# Fitting a nanobody to PurS, side chain by side chain

A protein surface that mixes acidic, basic and greasy side chains poses an awkward chemical problem. Covering the greasy patches is favourable, but every polar group buried along the way loses its water and needs a new partner. Here that surface belongs to PurS, a subunit of bacterial phosphoribosylformylglycinamidine synthase, and the binder is a 116-residue nanobody. All structures and outcomes below are model predictions, not experimental measurements.

The target sequence: MMVTVTFCSFALSLFCFSPMKYIAEIDIMPQKEILDPQGKAVKLGLHNLHMDTIDNVRIGKHIRLEVEADSEVQARETVDSACRQLLANLIMEEYSFSLHTA

The starting nanobody: EVQLQASGGGLVQAGGSLRLSCAASRSLYDFRSMGWYRQAPGKQRELVASIRLSGRTNYPDSVKGRFAISRDNAENTVYLQMNSLKPEDTAVYYCNTRNSYGEDFWGQGTQVTVSS

Numbering runs sequentially along each chain, without an antibody scheme. Each candidate is made from the best design so far, the parent, and compared with it. At the outset, the model cannot place the nanobody on PurS with confidence.

## The middle of CDR1

Is Y29S predicted to harm binding to PurS? Yes, it comes out as deleterious. The edit trades a large aromatic side chain in the binder's first loop, CDR1, for a small polar one. Neither design has a reliable pose, so no contact explains the loss.

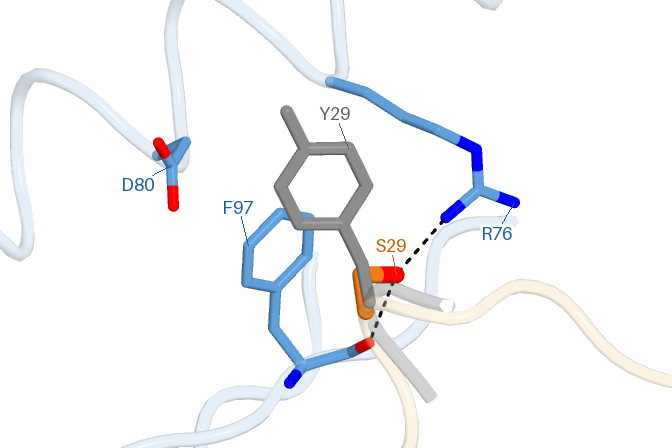
Binder edit Y29S with target R76, D80 and F97; in the close-ups, the old side chain is gray, the new one orange and the target's residues blue. Throughout, dashed lines are the polar contacts of just the one model drawn; the description keeps to bonds found in a majority of the models.

Is the Y29R candidate expected to bind more tightly than the parent? No, predicted binding is weaker. Arginine restores bulk and adds a positive charge, but the placement is still uncertain. With serine also falling short, the tyrosine ring may offer something beyond size.

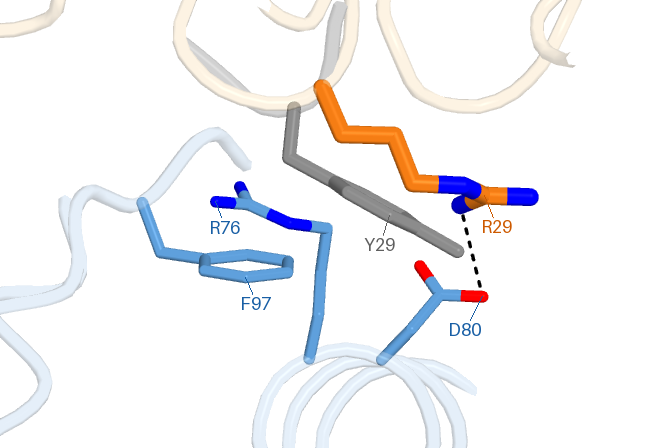
Binder edit Y29R with target R76, D80 and F97.

How does D30E alter the way the binder recognises PurS? Predicted recognition improves, and a definite pose appears. Binder E30 makes a backbone-to-backbone hydrogen bond with target F97 and rests against target S98, both on a strand. The charge is unchanged, so the extra methylene may help the loop lie along that strand. D30E joins the parent.

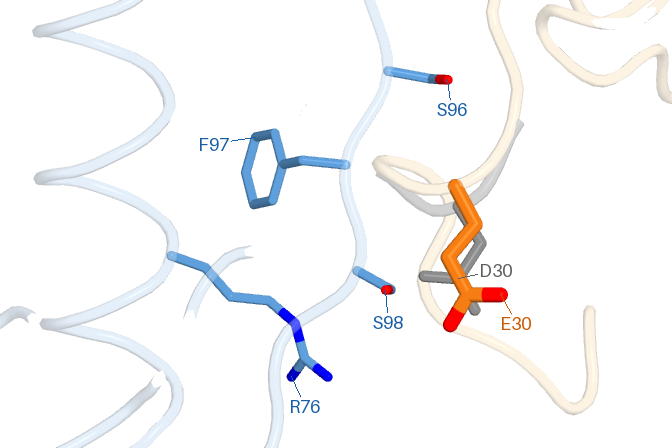
Binder edit D30E with target R76, S96, F97 and S98.

Compared with this parent, does Y29R/F31Y improve predicted binding? No, it declines sharply, and the pose becomes uncertain. In the parent, binder Y29 packs against target R76, D80 and F97 and bonds to the F97 backbone, while binder F31 only grazes target S96. Losing the tyrosine is a plausible cause, but the added hydroxyl at position 31 could also contribute.

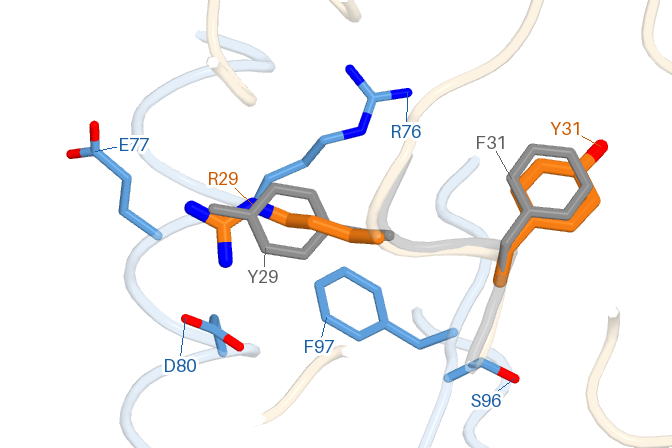
Binder edits Y29R/F31Y, laid onto the earlier design's pose, with target R76, E77, D80, S96 and F97.

Does E30S/F31M strengthen the binder's modelled hold on the target? No, predicted binding gets much weaker. The candidate gives up the glutamate lying along target F97 and S98, as well as the ring beside target S96, and has no dependable pose. Either edit could be responsible: a residue that hardly meets the target may still shape its own loop.

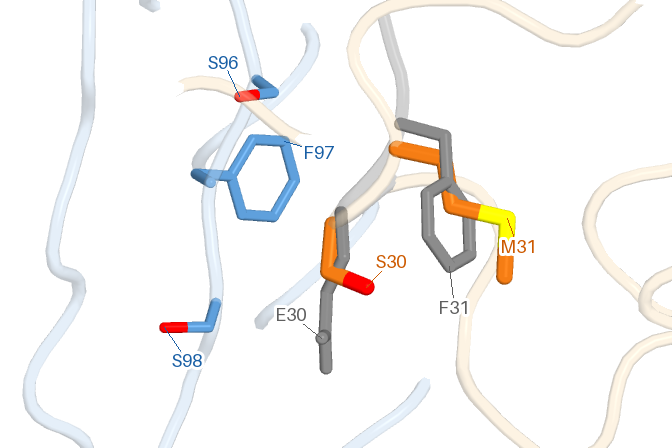
Binder edits E30S/F31M with target S96, F97 and S98.

## Positions in CDR2 and CDR1

Is R52H predicted to be better, worse or the same for binding? About the same. Binder R52, in CDR2, packs against target E94 and forms a salt bridge with it. Histidine keeps the packing and offers a hydrogen bond instead, which suggests that a full positive charge is dispensable here. The parent keeps its arginine.

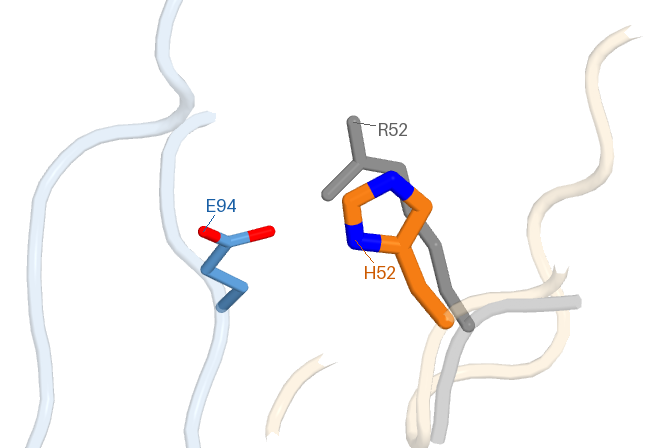
Binder edit R52H with target E94.

Is Y29N deleterious in the model? Yes, predicted binding weakens, and the model no longer settles on a pose. Asparagine can form hydrogen bonds, but it is probably too small and polar to replace a ring that spans target R76 and D80, on a helix, and F97, on a strand.

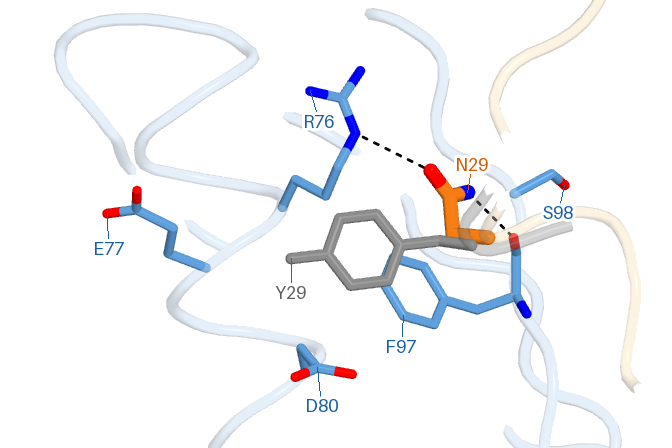
Binder edit Y29N with target R76, E77, D80, F97 and S98.

Should the E30D/R52E candidate bind more tightly than the parent? No, binding is predicted to be far weaker, with no trustworthy pose. One edit restores the starting aspartate where binder E30 meets target F97 and S98. The other puts an acid where arginine pairs with target E94, inviting repulsion. Both are plausible liabilities, and this candidate cannot separate them.

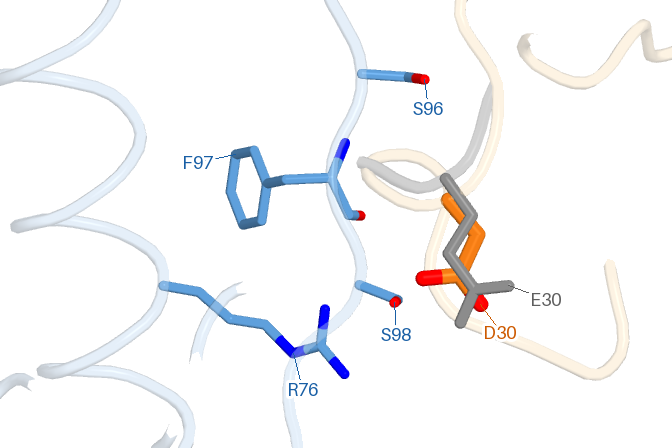
Binder edit E30D, one of the pair, with target R76, S96, F97 and S98.

What does R52Y/L53A do to recognition of the target? Predicted recognition improves. Binder Y52 packs against target E94 without the old salt bridge. Binder A53 keeps both contacts that leucine makes, a backbone hydrogen bond to target R84 and packing against target Y95.

New contacts also appear nearby: binder Y29 hydrogen-bonds to target D80, binder S54 hydrogen-bonds to target E94, and binder R32 leans on target M29. The loops may be seating more snugly, though neither edit can take sole credit. Both carry forward.

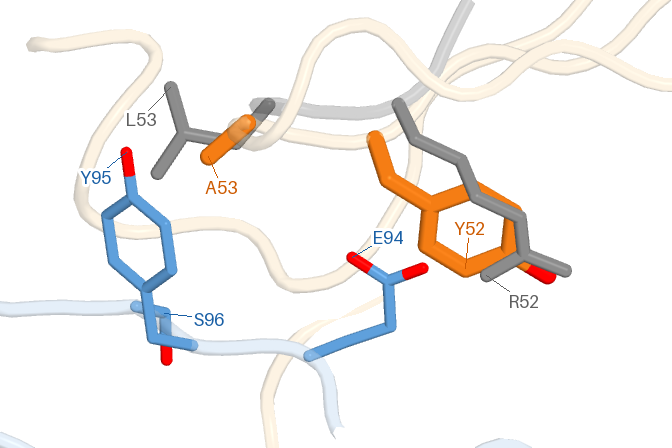
Binder edits R52Y/L53A with target E94, Y95 and S96.

Against the updated parent, does S33E improve modelled binding? Yes, predicted binding improves. Binder S33, at the end of CDR1, has no lasting contact with PurS. Glutamate is longer and negatively charged, and it forms a salt bridge with K32 in a target loop. That new pair is the likely source of the gain, and S33E is kept.

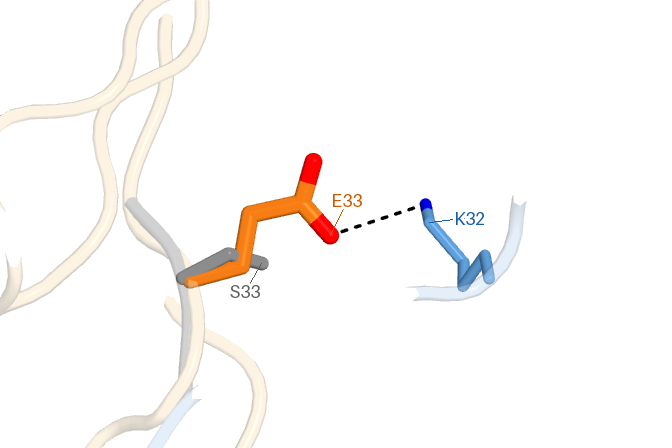
Binder edit S33E with target K32.

## CDR2 and the target's acidic residues

Does Y52I strengthen the predicted grip on PurS? No, the modelled grip weakens. Where tyrosine packs against target E94, the branched isoleucine only brushes target Q31 and E94. Binder R32 picks up a salt bridge to E94, but binder S54 loses its hydrogen bond to that residue, and binder R56 loses its bridges to both target E33 and E94. The ring seems to support the polar network around it.

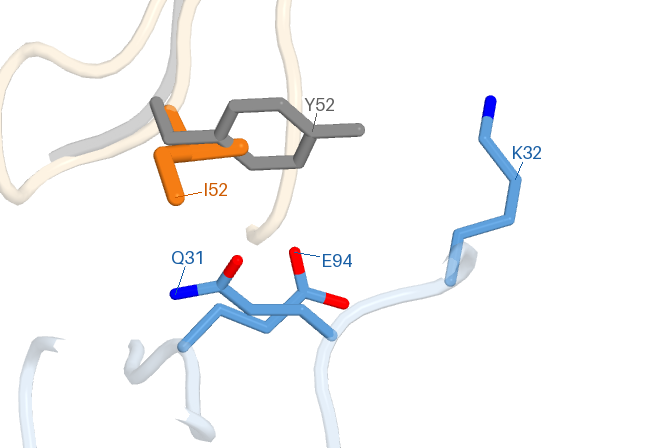
Binder edit Y52I with target Q31, K32 and E94.

For predicted binding, is Y52L better, worse or level with the parent? Much worse. Leucine packs against target Q31 instead of E94. Binder R32 again bridges to target E94, but the hydrogen bonds from binder Y29 to target D80 and binder S54 to target E94 vanish, as does binder R56's packing on target Q31.

Arginine, histidine and tyrosine all present a flat group with polar atoms, which may suit this spot better than a branched hydrocarbon. The contacts do not clearly explain why leucine costs so much.

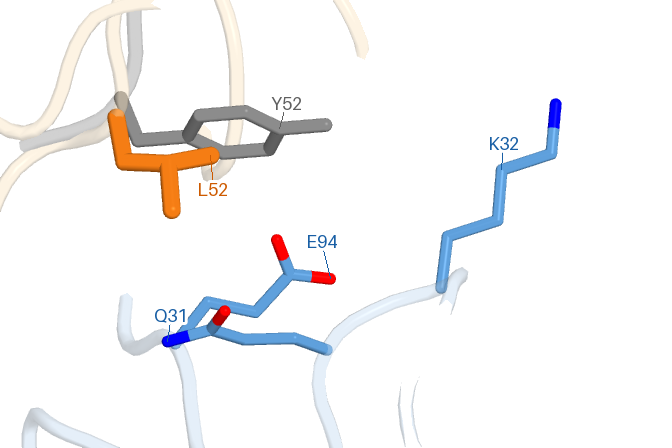
Binder edit Y52L with target Q31, K32 and E94.

Is R56G expected to damage binding? Yes, the predicted damage is severe, and the pose becomes unreliable. Binder R56 lies against target Q31 and forms salt bridges with target E33 and E94, linking a loop and a strand of PurS. Glycine removes all that reach and charge, and may loosen CDR2 as well.

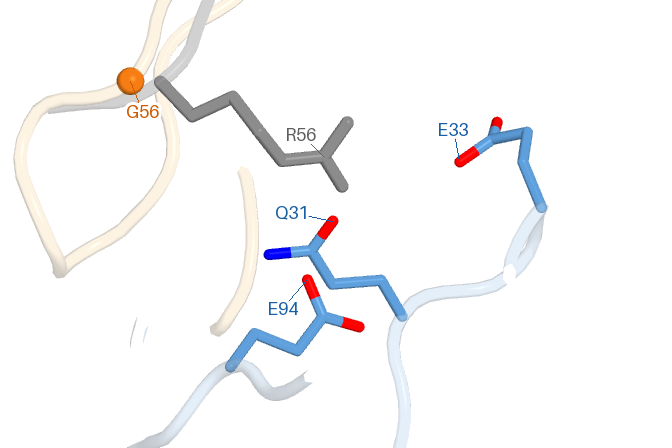
Binder edit R56G with target Q31, E33 and E94.

## CDR1 along the target's helix and strands

Does the model have Y29L binding more tightly than the parent? No, predicted binding is weaker. Leucine retains the packing against target R76, D80 and F97 and the backbone bond to F97. It cannot make tyrosine's hydrogen bond to target D80, however, and binder E30 also loses its backbone bond to F97. Greasy bulk appears to do only part of the job.

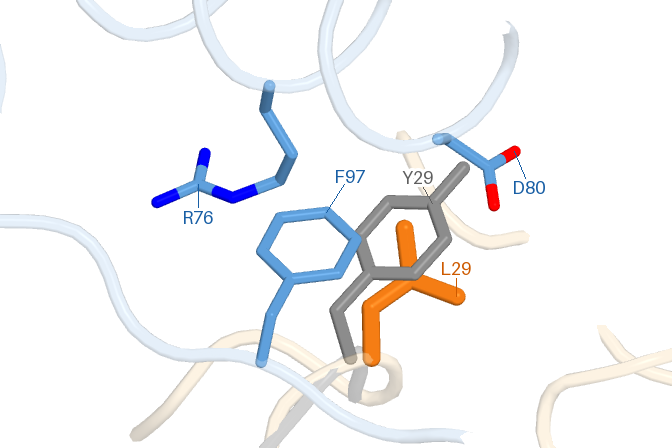
Binder edit Y29L with target R76, D80 and F97.

How does S27E change recognition of PurS? Predicted recognition worsens. Binder S27 touches target R76 and hydrogen-bonds to it, and glutamate turns that bond into a salt bridge. Meanwhile, binder Y29 loses its hydrogen bond to target D80, and binder E30 its backbone bond to target F97. The longer side chain may win its charge pair by shifting CDR1 out of position.

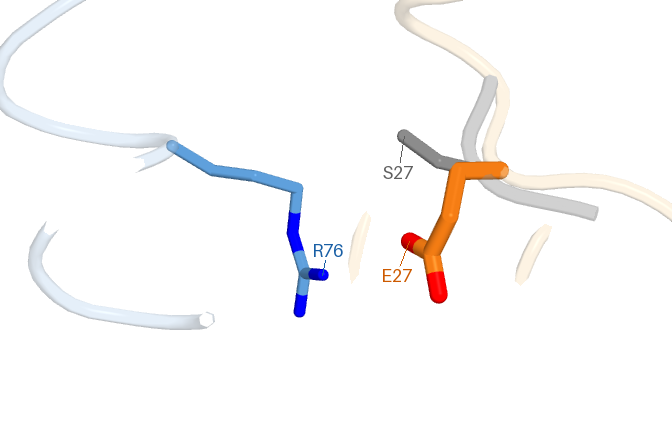
Binder edit S27E with target R76.

Relative to the parent, does R32M improve predicted binding? Yes, it does. Binder R32 packs only against target M29, whereas methionine nestles among target D27, M29, E94 and Y95. Despite the two acids, a flexible, uncharged side chain seems to suit this spot, perhaps because it fills the space without burying a charge. Binder S27 loses its contacts with target R76, yet the candidate still comes out ahead and becomes the parent.

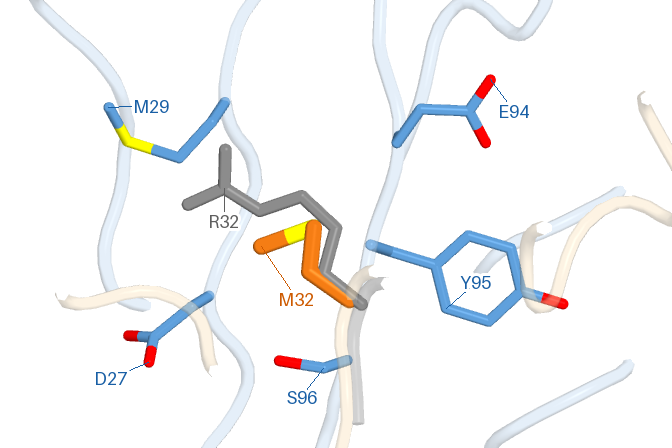
Binder edit R32M with target D27, M29, E94, Y95 and S96.

## CDR3 beside the target's loop

Does R98K strengthen the modelled hold on the target? No, predicted binding stays roughly where it is. Binder R98, in CDR3, sits near target K32, one positive charge beside another. Lysine makes no persistent target contact, so it avoids that encounter but adds nothing in its place. The repulsion may cost little, and the parent keeps R98.

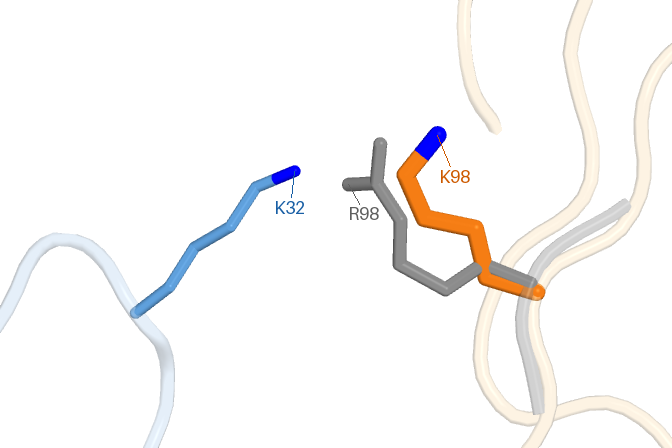
Binder edit R98K with target K32.

## The assembled interface

The best design overall carries D30E/R32M/S33E/R52Y/L53A. It is predicted to bind far better than the starting nanobody, and its interface is modelled with confidence.

Its sequence: EVQLQASGGGLVQAGGSLRLSCAASRSLYEFMEMGWYRQAPGKQRELVASIYASGRTNYPDSVKGRFAISRDNAENTVYLQMNSLKPEDTAVYYCNTRNSYGEDFWGQGTQVTVSS

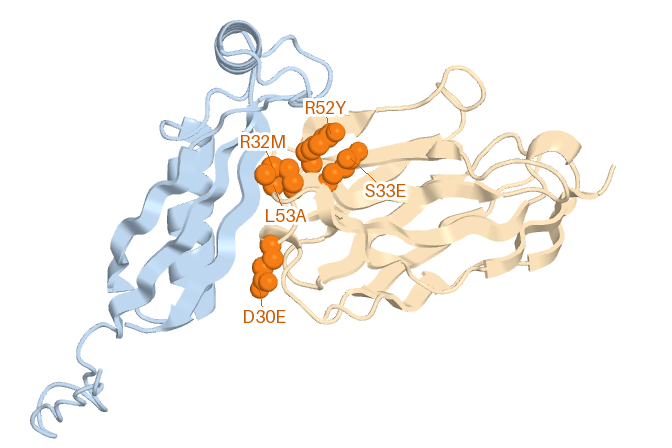
The whole final complex, with the target pale blue, the binder pale orange and the side chains that differ from the start as orange spheres.

## What PurS asks of a binder

In CDR1, the predictions favor tyrosine at binder position 29, where it packs against target R76, D80 and F97, hydrogen-bonds to D80 and pairs its backbone with F97. They favor glutamate over aspartate at position 30, beside target S98. Position 32 suits an uncharged methionine among target D27, M29, E94 and Y95, and position 33 an acid that can reach target K32.

In CDR2, they favor tyrosine at position 52 against target E94, accompanied by alanine at 53 against target Y95. Binder A53 and S54 make backbone hydrogen bonds to target R84, and S54 also touches target L90 and bonds to E94. The long, positive R56 is worth keeping for its bridges to target E33 and E94. In CDR3, binder S100 hydrogen-bonds to target D27, though no candidate tests its importance.

The predictions argue against serine, asparagine, arginine or leucine at binder position 29, branched hydrocarbons at 52, glycine at 56 and glutamate at 27. Binder F31 is only ever changed alongside other edits, so its role stays open. Above all, they favor preserving the hydrogen bonds around target D80 and E94: a new salt bridge is a poor trade when those neighbouring contacts give way.